Interviewer: How does the starting antibody Fv sit on its target, 50S ribosomal protein L29 from Nitrosopumilus sp.?

The target is: MNKDNYNGILGQLKAIREKMKKQLEEHFQELSANPTPKRRQKLDLKVALIREALADNYKMIEKEKNKHDNE

The starting design is: VH: EVQLVQSGAEVKKPGESLKISCKGSGYDFTYSYIGWVRQMPGKGLEWMGFIYPYTGSTNYAPSFQGQVTISADKSISTAYLQWSSLKASDTAMYYCARMGPKSYGFTYASWGQGTLVTVSS VL: DIQMTQSPSSLSASVGDRVTITCRASQSVDDLLAWYQQKPGKAPKLLIYAASRLQSGVPSRFSGSGSGTDFTLTISSLQPEDFATYYCQQDIIGTLTFGQGTKVEIK

Predicted starting complex, target first:
């Protein structure tokens, strides 16, 4: 658990990030098990969407930190 | 196995339009991000942006937003980089690249051979 | 945007030398950092991803380390074919910025 809980928003964003990383690891494990071509295609899409959401999460955490540093 | 083959070198004049291509094979083009990278003569690598062909969703570096258009045609496994009006400062090598290893980041594992674009008066 | 600063800008070394190149990010990128090699007239080639993971087909003399803001690429025993320019890239936050490059020349 992150002990830097300055407000609930930053803590929630960090928790969401860890959940997304865990989802990606699960998909990576399934991909390494040589799934069918159709299952691979579906997994590739899921990974792409989660990676985009993860990138947005990193941006949101940075933005939230900058607000608190300035205040 | 994975191959990204780019269109040939271009010699253009300022103000002309241009569309260069990057054809992917050996993987599922539709569900893999394709990025574009510029390298001006004697300079380093500059990330321009990427596209996710399935959705057509694009993301651009701020300095390239509105300066180029990234697009894809899934039916022929081809990504494009396009200018409506070239400038001499667009003279550079342009690479396409496919995202590769299973990791959290947008890492480029496979690269095209590059397309040299020369824009001169 | 995150600035990626490489050091040194260039270096000369002999075959067999241990070569170290550093990359510093202006803010934390966790371990989401890649290293690329580019030889003159050729496309870049991925060497290292996730700061320390070796890409398939890359010789084991290449290694990466670091997290947060400070990263290192090491060539344990420089070979003639390692004459190239090396780039780091942060690959998660906003503009996927490359470092300015480090040119490695063989004496």
């Amino acid at each position: 658990m992150n002990k830097d809980n300055y407000n609930g928003i930053l803590g929630q964003l960090k928790a969401i990030r860890e959940k997304m990383k865990k989802q990606l690891e699960e998909h990576f494990q399934e991909l390494s098990a040589n799934p069918t071509p159709k299952r691979r295609q579906k997994l590739d899409l899921k990974v792409a969407l989660i990676r985009e959401a993860l990138a947005d999460n990193y941006k949101m955490i940075e933005k939230e930190k900058n607000k608190h540093d300035n205040e | 196995e994975v191959q990204l083959v780019q269109s040939g070198a271009e010699v253009k004049k300022p103000g002309e339009s241009l569309k260069i291509s990057c054809k992917g094979s050996g993987y599922d083009f539709t569900y893999s991000y394709i990025g574009w990278v510029r390298q001006m003569p004697g300079k380093g690598l500059e990330w321009m942006g990427f596209i996710y062909p399935y959705t057509g969703s694009t993301n651009y570096a701020p300095s390239f937003q509105g300066q180029v258009t990234i697009s894809a045609d899934k039916s022929i496994s081809t990504a494009y980089l396009q200018w409506s009006s070239l400038k001499a400062s667009d003279t550079a090598m342009y690479y396409c690249a496919r995202m590769g290893p299973k990791s959290y980041g947008f890492t480029y594992a496979s690269w095209g051979q590059g397309t040299l674009v020369t824009v001169s008066s | 945007d995150i600035q990626m600063t490489q050091s040194p800008s260039s270096l000369s070394a002999s075959v067999g030398d241990r070569v170290t190149i550093t990359c510093r990010a202006s803010q934390s990128v966790d371990d989401l950092l890649a290293w690329y090699q580019q030889k003159p007239g050729k496309a870049p080639k991925l060497l290292i991803y996730a700061a320390s993971r070796l890409q398939s087909g890359v010789p084991s003399r290449f290694s990466g380390s670091g997290s947060g803001t400070d990263f290192t690429l090491t060539i344990s025993s420089l070979q003639p074919e390692d004459f190239a320019t090396y780039y780091c890239q942060q690959d998660i936050i906003g503009t996927l910025t490359f470092g300015q490059g480090t040119k490695v020349e063989i004496k």

Designer: It lies across a helical surface. The structures and binding effects here are all computed, not measured. Binder residues are marked HC (heavy chain) or LC (light chain) and numbered sequentially along each; unmarked residues are the target's. HC tyrosines cover Leu45 and Ala48, CDR-H3 reaches Phe28 and Arg51, and the LC gathers around Tyr58. Each candidate is compared with the parent, the best design so far.

Interviewer: HC Lys102 rests on Phe28 and Leu31, and LC Ile92 on Ala55 and Tyr58. How do HC Lys102Leu and LC Ile92Val compare with the parent?

Designer: Predicted binding is far worse, with no reliable pose. Both side chains get shorter, which may cost packing, but their effects can't be separated.

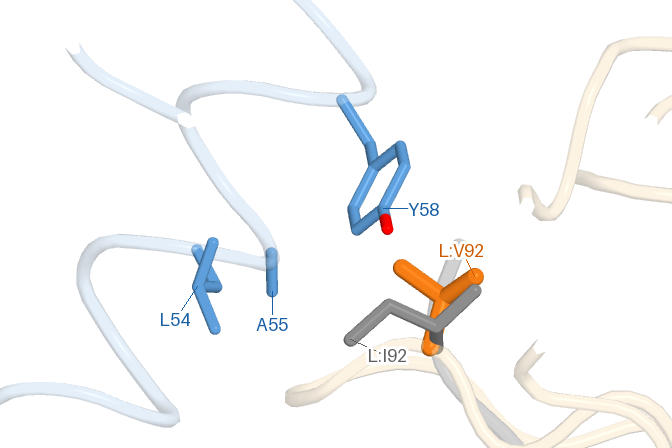
LC Ile92Val beside Ala55 and Tyr58, with the old side chain gray, the new one orange and target residues blue. Here and below, any dashes link polar atoms that lie close in one sampled model; the description keeps to bonds found in a majority of the models.

Interviewer: HC Tyr31 lies against Gln41, Asp44 and Leu45, and HC Phe106 against Arg51, Glu52 and Ala55. What comes of HC Tyr31Asn with HC Phe106Val?

Designer: Severely impaired binding is predicted, and placement is uncertain. Smaller side chains probably can't replace the rings' broad surfaces.

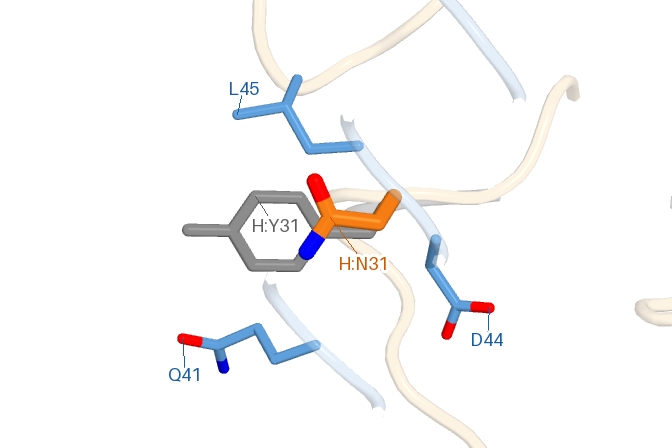
HC Tyr31Asn, overlaid on the parent's pose, near Gln41, Asp44 and Leu45.

Interviewer: HC Ser103 and HC Tyr104 hydrogen-bond to Arg51 through their backbones. The latter also bonds to Glu25 and touches Lys21, Leu24, Phe28 and Leu54. Does binding rise with HC Ser103Glu, HC Tyr104Phe and HC Tyr31His?

Designer: No, it is predicted to fall steeply, without a convincing pose. Phenylalanine lacks a hydroxyl to offer Glu25, which may contribute.

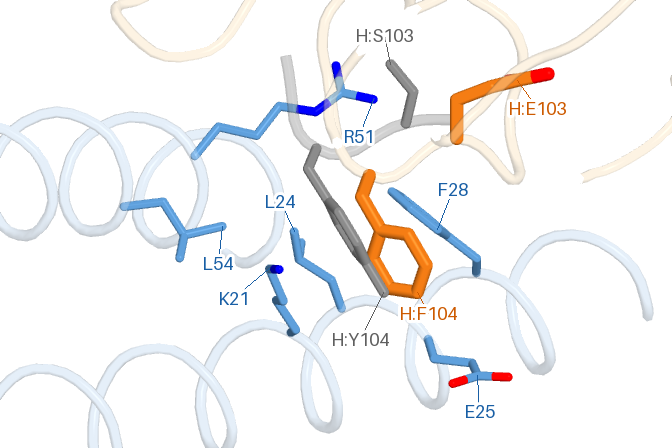
HC Tyr104Phe and HC Ser103Glu near Glu25, Phe28 and Arg51.

Interviewer: Returning to those CDR-H3 rings and the isoleucine on Tyr58, do HC Tyr104Lys, HC Phe106Ile and LC Ile92Leu make a better or worse binder?

Designer: A much worse one, in the prediction, and its position is unresolved. Losing both rings plausibly removes too much packing.

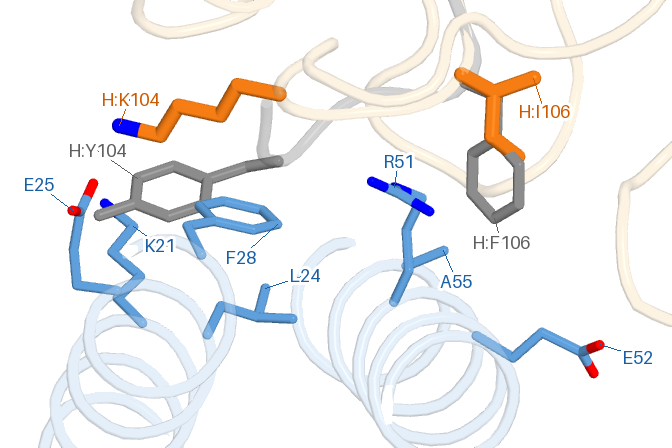
HC Tyr104Lys and HC Phe106Ile, overlaid on the parent's pose, near Phe28 and Arg51.

Interviewer: HC Gly100 has no steady contact, while LC Ile93 touches Tyr58. How do HC Gly100His and LC Ile93Lys compare?

Designer: Predicted binding is far better, so this becomes the parent. The histidine's backbone bonds to Arg51, and the lysine leans on Lys59. HC Lys102 gains a hydrogen bond to Ser32, and salt bridges join LC Asp31 to Lys21 and LC Arg53 to Glu25. Meanwhile HC Tyr104 loses its Arg51 bond, HC Phe106 leaves Ala55, and LC Gln27 leaves Glu62. The interface seems to resettle with better charge pairing, though neither change can take sole credit.

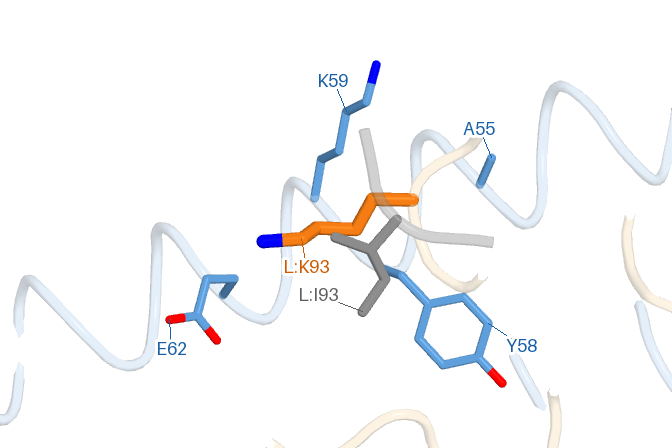
LC Ile93Lys near Tyr58, Lys59 and Glu62.

Interviewer: HC Asp28 hydrogen-bonds to Gln41, HC Tyr33 covers Ala48 and bonds to Glu52, and LC Leu32 touches Tyr58. What follows from HC Asp28Glu, HC Tyr33Met and LC Leu32Val?

Designer: Heavily impaired predicted binding, with no dependable pose. One possible cause is that methionine can't reproduce the tyrosine's hydrogen bond.

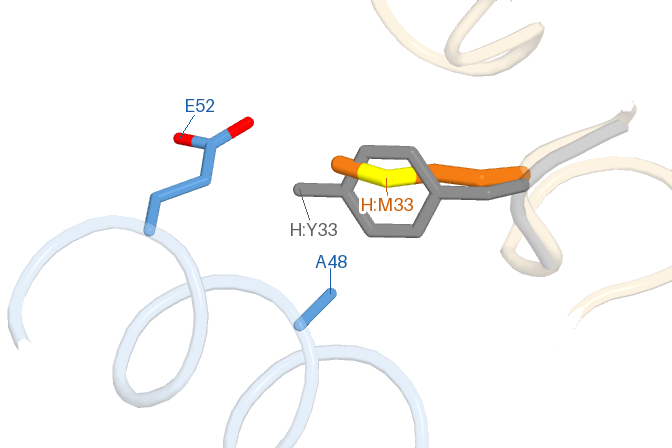
HC Tyr33Met, overlaid on the parent's pose, beside Ala48 and Glu52.

Interviewer: HC Ser57 makes no lasting contact, LC Ile92 meets Tyr58, and LC Lys93 meets Lys59. Does binding rise with HC Ser57Lys, LC Ile92Val and LC Lys93Gln?

Designer: Yes, it is predicted to rise, and all three carry forward. HC Lys57 forms a salt bridge with Glu52, the valine stays on Tyr58, the glutamine touches Tyr58 and Lys59, and LC Gln27 regains Glu62. Adding an opposite charge by Glu52 and removing a like charge by Lys59 could both help.

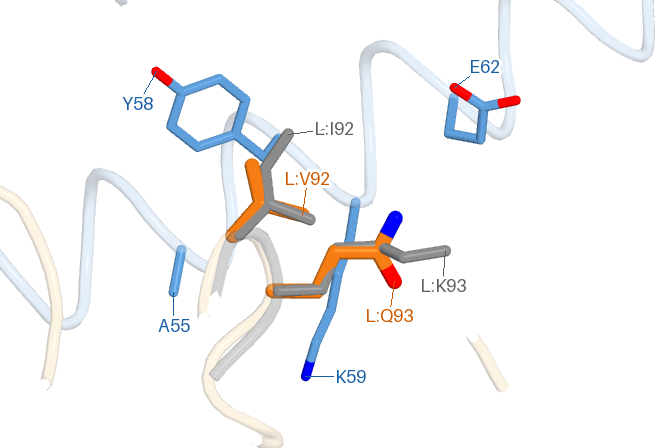
LC Lys93Gln and LC Ile92Val near Tyr58 and Lys59.

Interviewer: HC Asp28 still bonds to Gln41, and HC Phe106 rests on Arg51. Do HC Asp28Gln and HC Phe106Arg give a better or worse binder?

Designer: A far worse one, as modelled. The arginine pairs with Glu52 and HC Tyr31 gains a bond to Gln41, but the glutamine only grazes Arg40 and Asp44, and HC Gly105 loses its backbone bond to Arg51. The new salt bridge apparently can't offset the disturbance around Arg51.

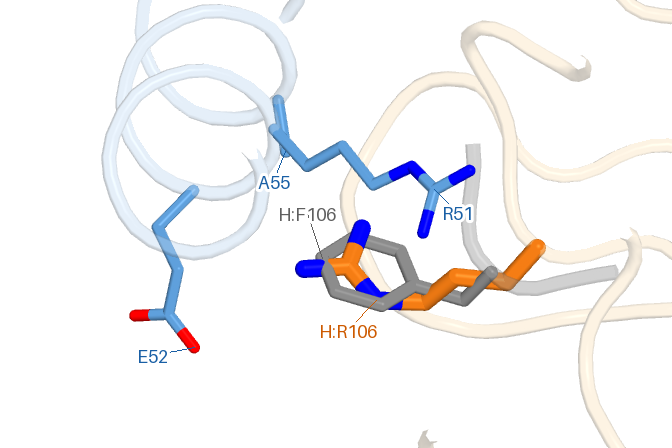
HC Phe106Arg beside Arg51 and Glu52.

Interviewer: HC Lys57 pairs with Glu52, HC Pro101 skims Phe28, Leu31, Val47 and Arg51, and HC Tyr104 bonds to Glu25. How do HC Lys57Ser, HC Pro101Lys and HC Tyr104Leu compare?

Designer: Predicted binding is worse. HC Lys101 gains a salt bridge to Asp44 and a backbone bond to Arg51, and the leucine preserves the tyrosine's packing. But the Glu52 bridge and Glu25 bond disappear, probably outweighing those gains.

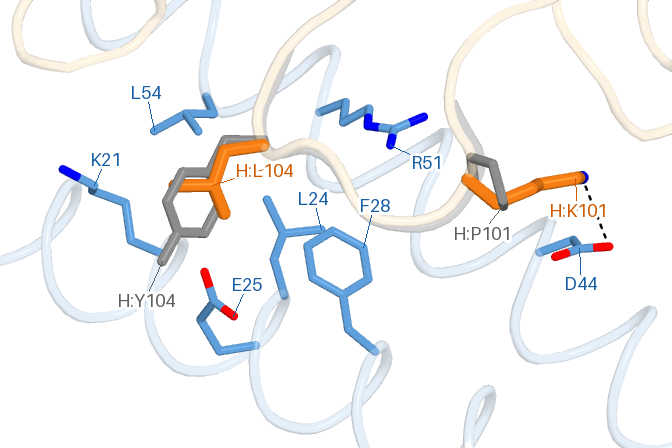
HC Tyr104Leu and HC Pro101Lys near Glu25, Phe28, Asp44 and Arg51.

Interviewer: HC Tyr33 engages Ala48 and Glu52, HC Tyr54 covers Leu45, and LC Gln93 spans Tyr58 and Lys59. What comes of HC Tyr33Met, HC Tyr54Ile and LC Gln93Ser?

Designer: Greatly impaired binding is expected. The methionine finds no stable partner, the isoleucine just brushes Leu45, and the serine keeps only Tyr58. LC Ile2 and LC Ser28 reach Tyr58, but LC Asp30 and LC Leu32 let go of it. Both chains seem to lose grip.

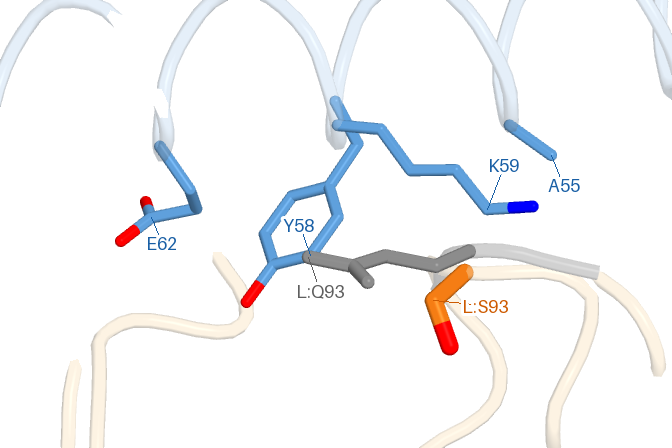
LC Gln93Ser near Tyr58 and Lys59.

Interviewer: HC Pro101 makes only light contact, while HC Lys102 lies on Phe28 and Leu31 and bonds to Ser32. Does binding rise with HC Pro101Lys and HC Lys102Ser?

Designer: No, the prediction falls sharply. HC Lys101 makes no Asp44 bridge this time, merely skimming Phe28 and Arg51. The serine retains Phe28 but is probably too short for Leu31 and Ser32.

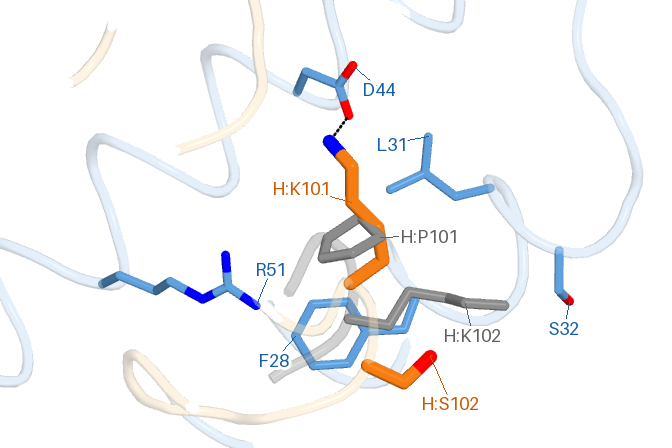
HC Lys102Ser and HC Pro101Lys near Phe28, Leu31 and Ser32.

Interviewer: HC Met99 hardly reaches Arg51. Combining HC Met99Gln with HC Tyr33Asn and HC Tyr54Trp, at the rings on Glu52 and Leu45, is the binder better or worse?

Designer: Worse, by prediction. The glutamine settles against Arg51, but the asparagine holds no contact and the tryptophan only grazes Leu45. A larger ring doesn't appear to fit more closely.

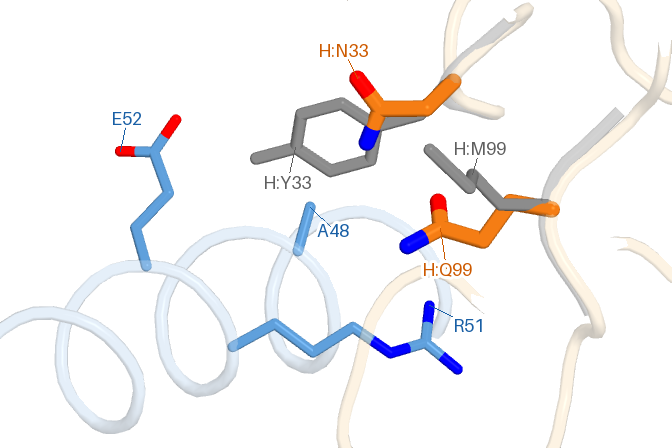
HC Tyr33Asn and HC Met99Gln near Ala48, Arg51 and Glu52.

Interviewer: LC Asp30 and LC Asp31 pair with Lys21, and the former also packs and hydrogen-bonds with Tyr58. How do LC Asp30Tyr and LC Asp31Ser compare, alongside HC Tyr31Gly by Leu45?

Designer: Predicted binding is much worse, with no trustworthy pose. Removing Lys21's acidic partners and a whole ring likely weakens widely separated anchors.

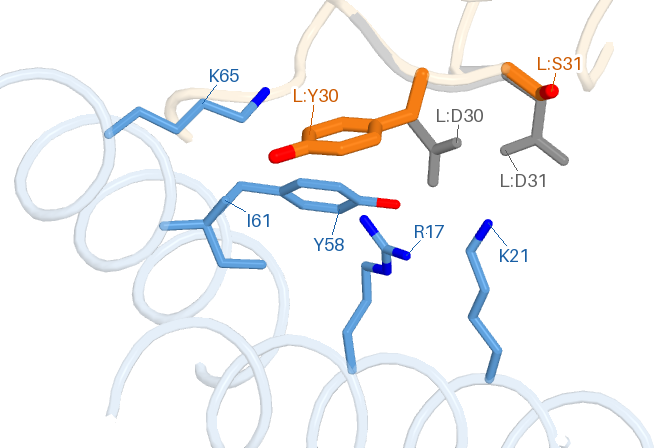
LC Asp30Tyr and LC Asp31Ser, overlaid on the parent's pose, near Lys21 and Tyr58.

Interviewer: LC Asp30 bridges to Lys21, LC Arg53 to Glu25, and LC Val92 touches Tyr58. What results from LC Asp30Gly, LC Arg53Lys and LC Val92Arg?

Designer: Strongly impaired predicted binding, and no settled placement. Losing an acid and adding a base may suit this lysine-bearing surface poorly.

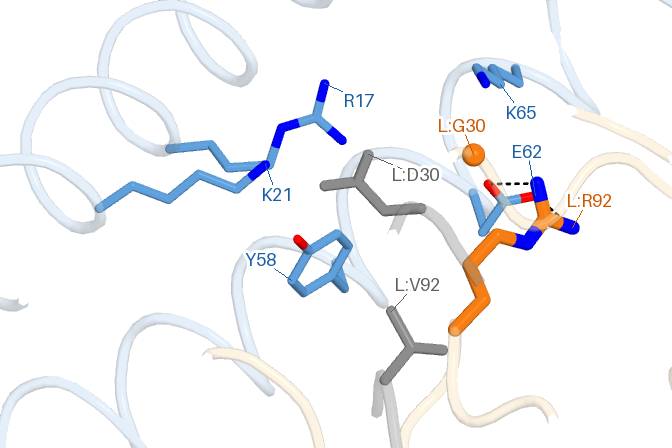
LC Val92Arg and LC Asp30Gly near Lys21 and Tyr58.

Interviewer: Does binding rise with HC Tyr33Met, LC Asp30Ile and LC Gln93Met, at the contacts with Glu52, Lys21, Tyr58 and Lys59?

Designer: No, a large fall is predicted, and the pose is doubtful. These nonpolar replacements presumably leave charged target groups without partners.

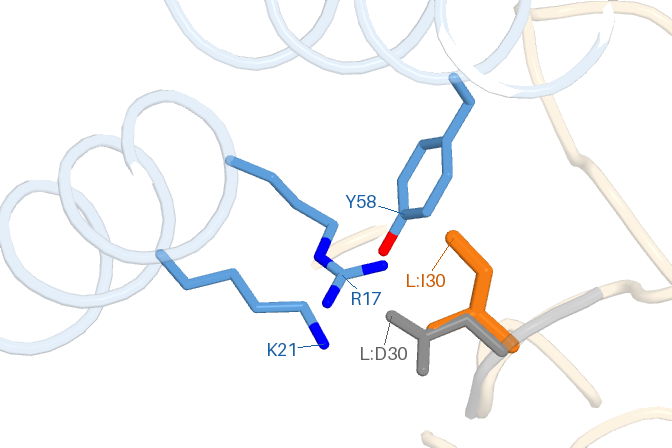
LC Asp30Ile, overlaid on the parent's pose, near Arg17, Lys21 and Tyr58.

Interviewer: HC Ser103 and HC Phe106 contact Arg51, and LC Leu32 contacts Tyr58. Do HC Ser103Arg, HC Phe106Gly and LC Leu32Ala make a better or worse binder?

Designer: The predicted binder is far worse and can't be placed reliably. Likely problems are lost packing and added positive charge near Arg51.

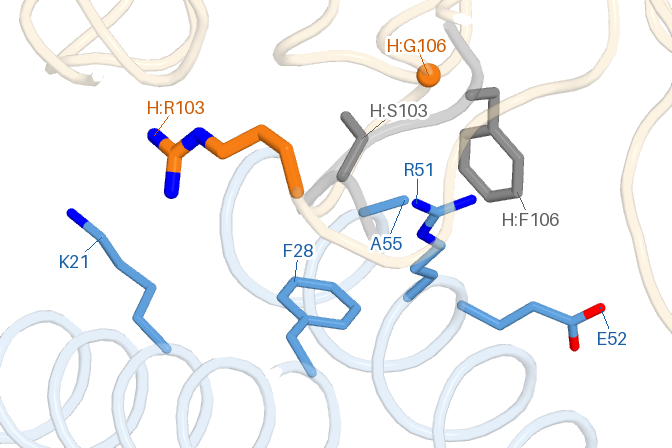
HC Ser103Arg and HC Phe106Gly near Phe28, Arg51 and Glu52.

Interviewer: HC Tyr31 covers Leu45, HC Tyr104 spans Lys21 to Phe28, and LC Gln93 meets Tyr58 and Lys59. How do HC Tyr31Ala, HC Tyr104Asn and LC Gln93Tyr compare?

Designer: Expected binding is far worse, with no clear pose. A ring added on the LC seemingly can't compensate for those removed from the HC.

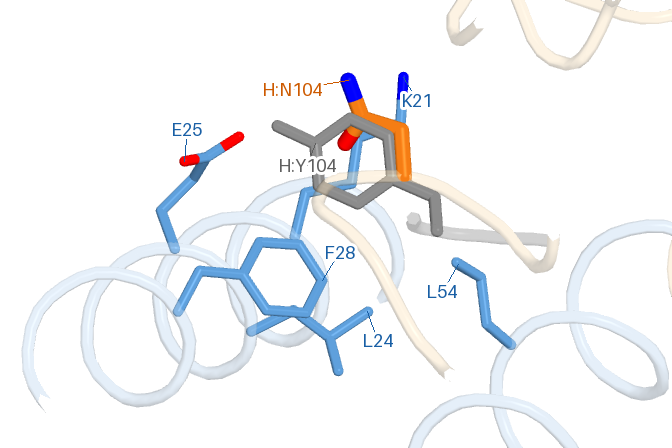
HC Tyr104Asn, overlaid on the parent's pose, near Leu24, Glu25 and Phe28.

Interviewer: HC Asp28 and HC Tyr31 both contact Gln41, and LC Asp30 holds Lys21 and Tyr58. What comes of HC Asp28Lys, HC Tyr31Asn and LC Asp30Asn?

Designer: Much impaired binding is predicted. The lysine scarcely meets Gln41, and HC Asn31 bonds to Asp44 but loses Leu45. LC Asn30 still rests on Tyr58, without the hydrogen bond or the Lys21 bridge, suggesting that shape can't substitute for charge there.

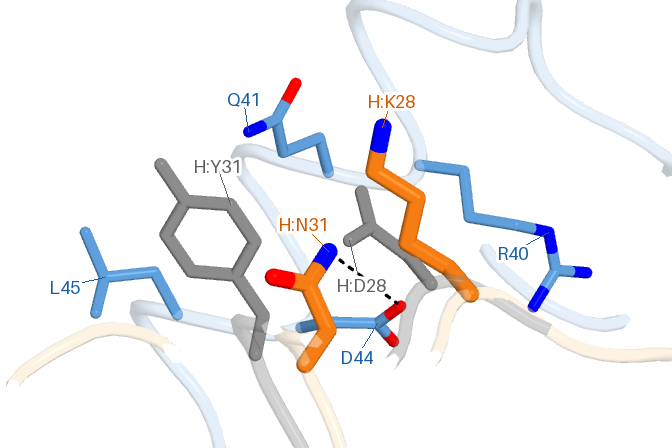
HC Tyr31Asn and HC Asp28Lys near Gln41, Asp44 and Leu45.

Interviewer: Which design is best overall?

Designer: The one carrying HC Ser57Lys, HC Gly100His, LC Ile92Val and LC Ile93Gln. Its modelled interface is confident, and its predicted binding is far better than the start's.

Its sequence is: VH: EVQLVQSGAEVKKPGESLKISCKGSGYDFTYSYIGWVRQMPGKGLEWMGFIYPYTGKTNYAPSFQGQVTISADKSISTAYLQWSSLKASDTAMYYCARMHPKSYGFTYASWGQGTLVTVSS VL: DIQMTQSPSSLSASVGDRVTITCRASQSVDDLLAWYQQKPGKAPKLLIYAASRLQSGVPSRFSGSGSGTDFTLTISSLQPEDFATYYCQQDVQGTLTFGQGTKVEIK

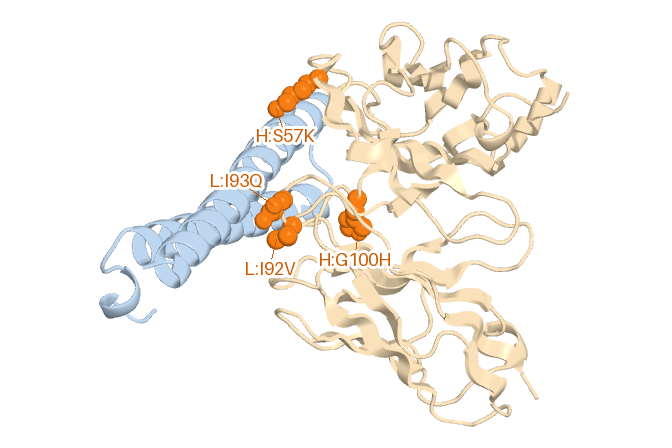
The final complex, with the target pale blue, the binder pale orange and side chains differing from the start as orange spheres.

Interviewer: What does this target want from a binder?

Designer: Changes always come in groups here, so individual roles are inferred. The predictions favor aromatic packing from HC Tyr31, HC Tyr52 and HC Tyr54 around Leu45, and from HC Phe106 on Arg51. HC Tyr33 and HC Tyr104 combine rings with hydrogen bonds to Glu52 and Glu25. CDR-H3 should keep its backbone bonds to Arg51, including that of HC His100, and the reach of HC Lys102 toward Leu31 and Ser32.

They also favor complementary charges: LC Asp30 and LC Asp31 for Lys21, LC Arg53 for Glu25, and HC Lys57 for Glu52. Tyr58 suits aliphatic LC Leu32 and LC Val92, with neutral, polar LC Gln93 alongside. They disfavor shrinking the rings, removing the acids at HC Asp28 or LC Asp30, and buying a new salt bridge at the expense of established packing and hydrogen bonds.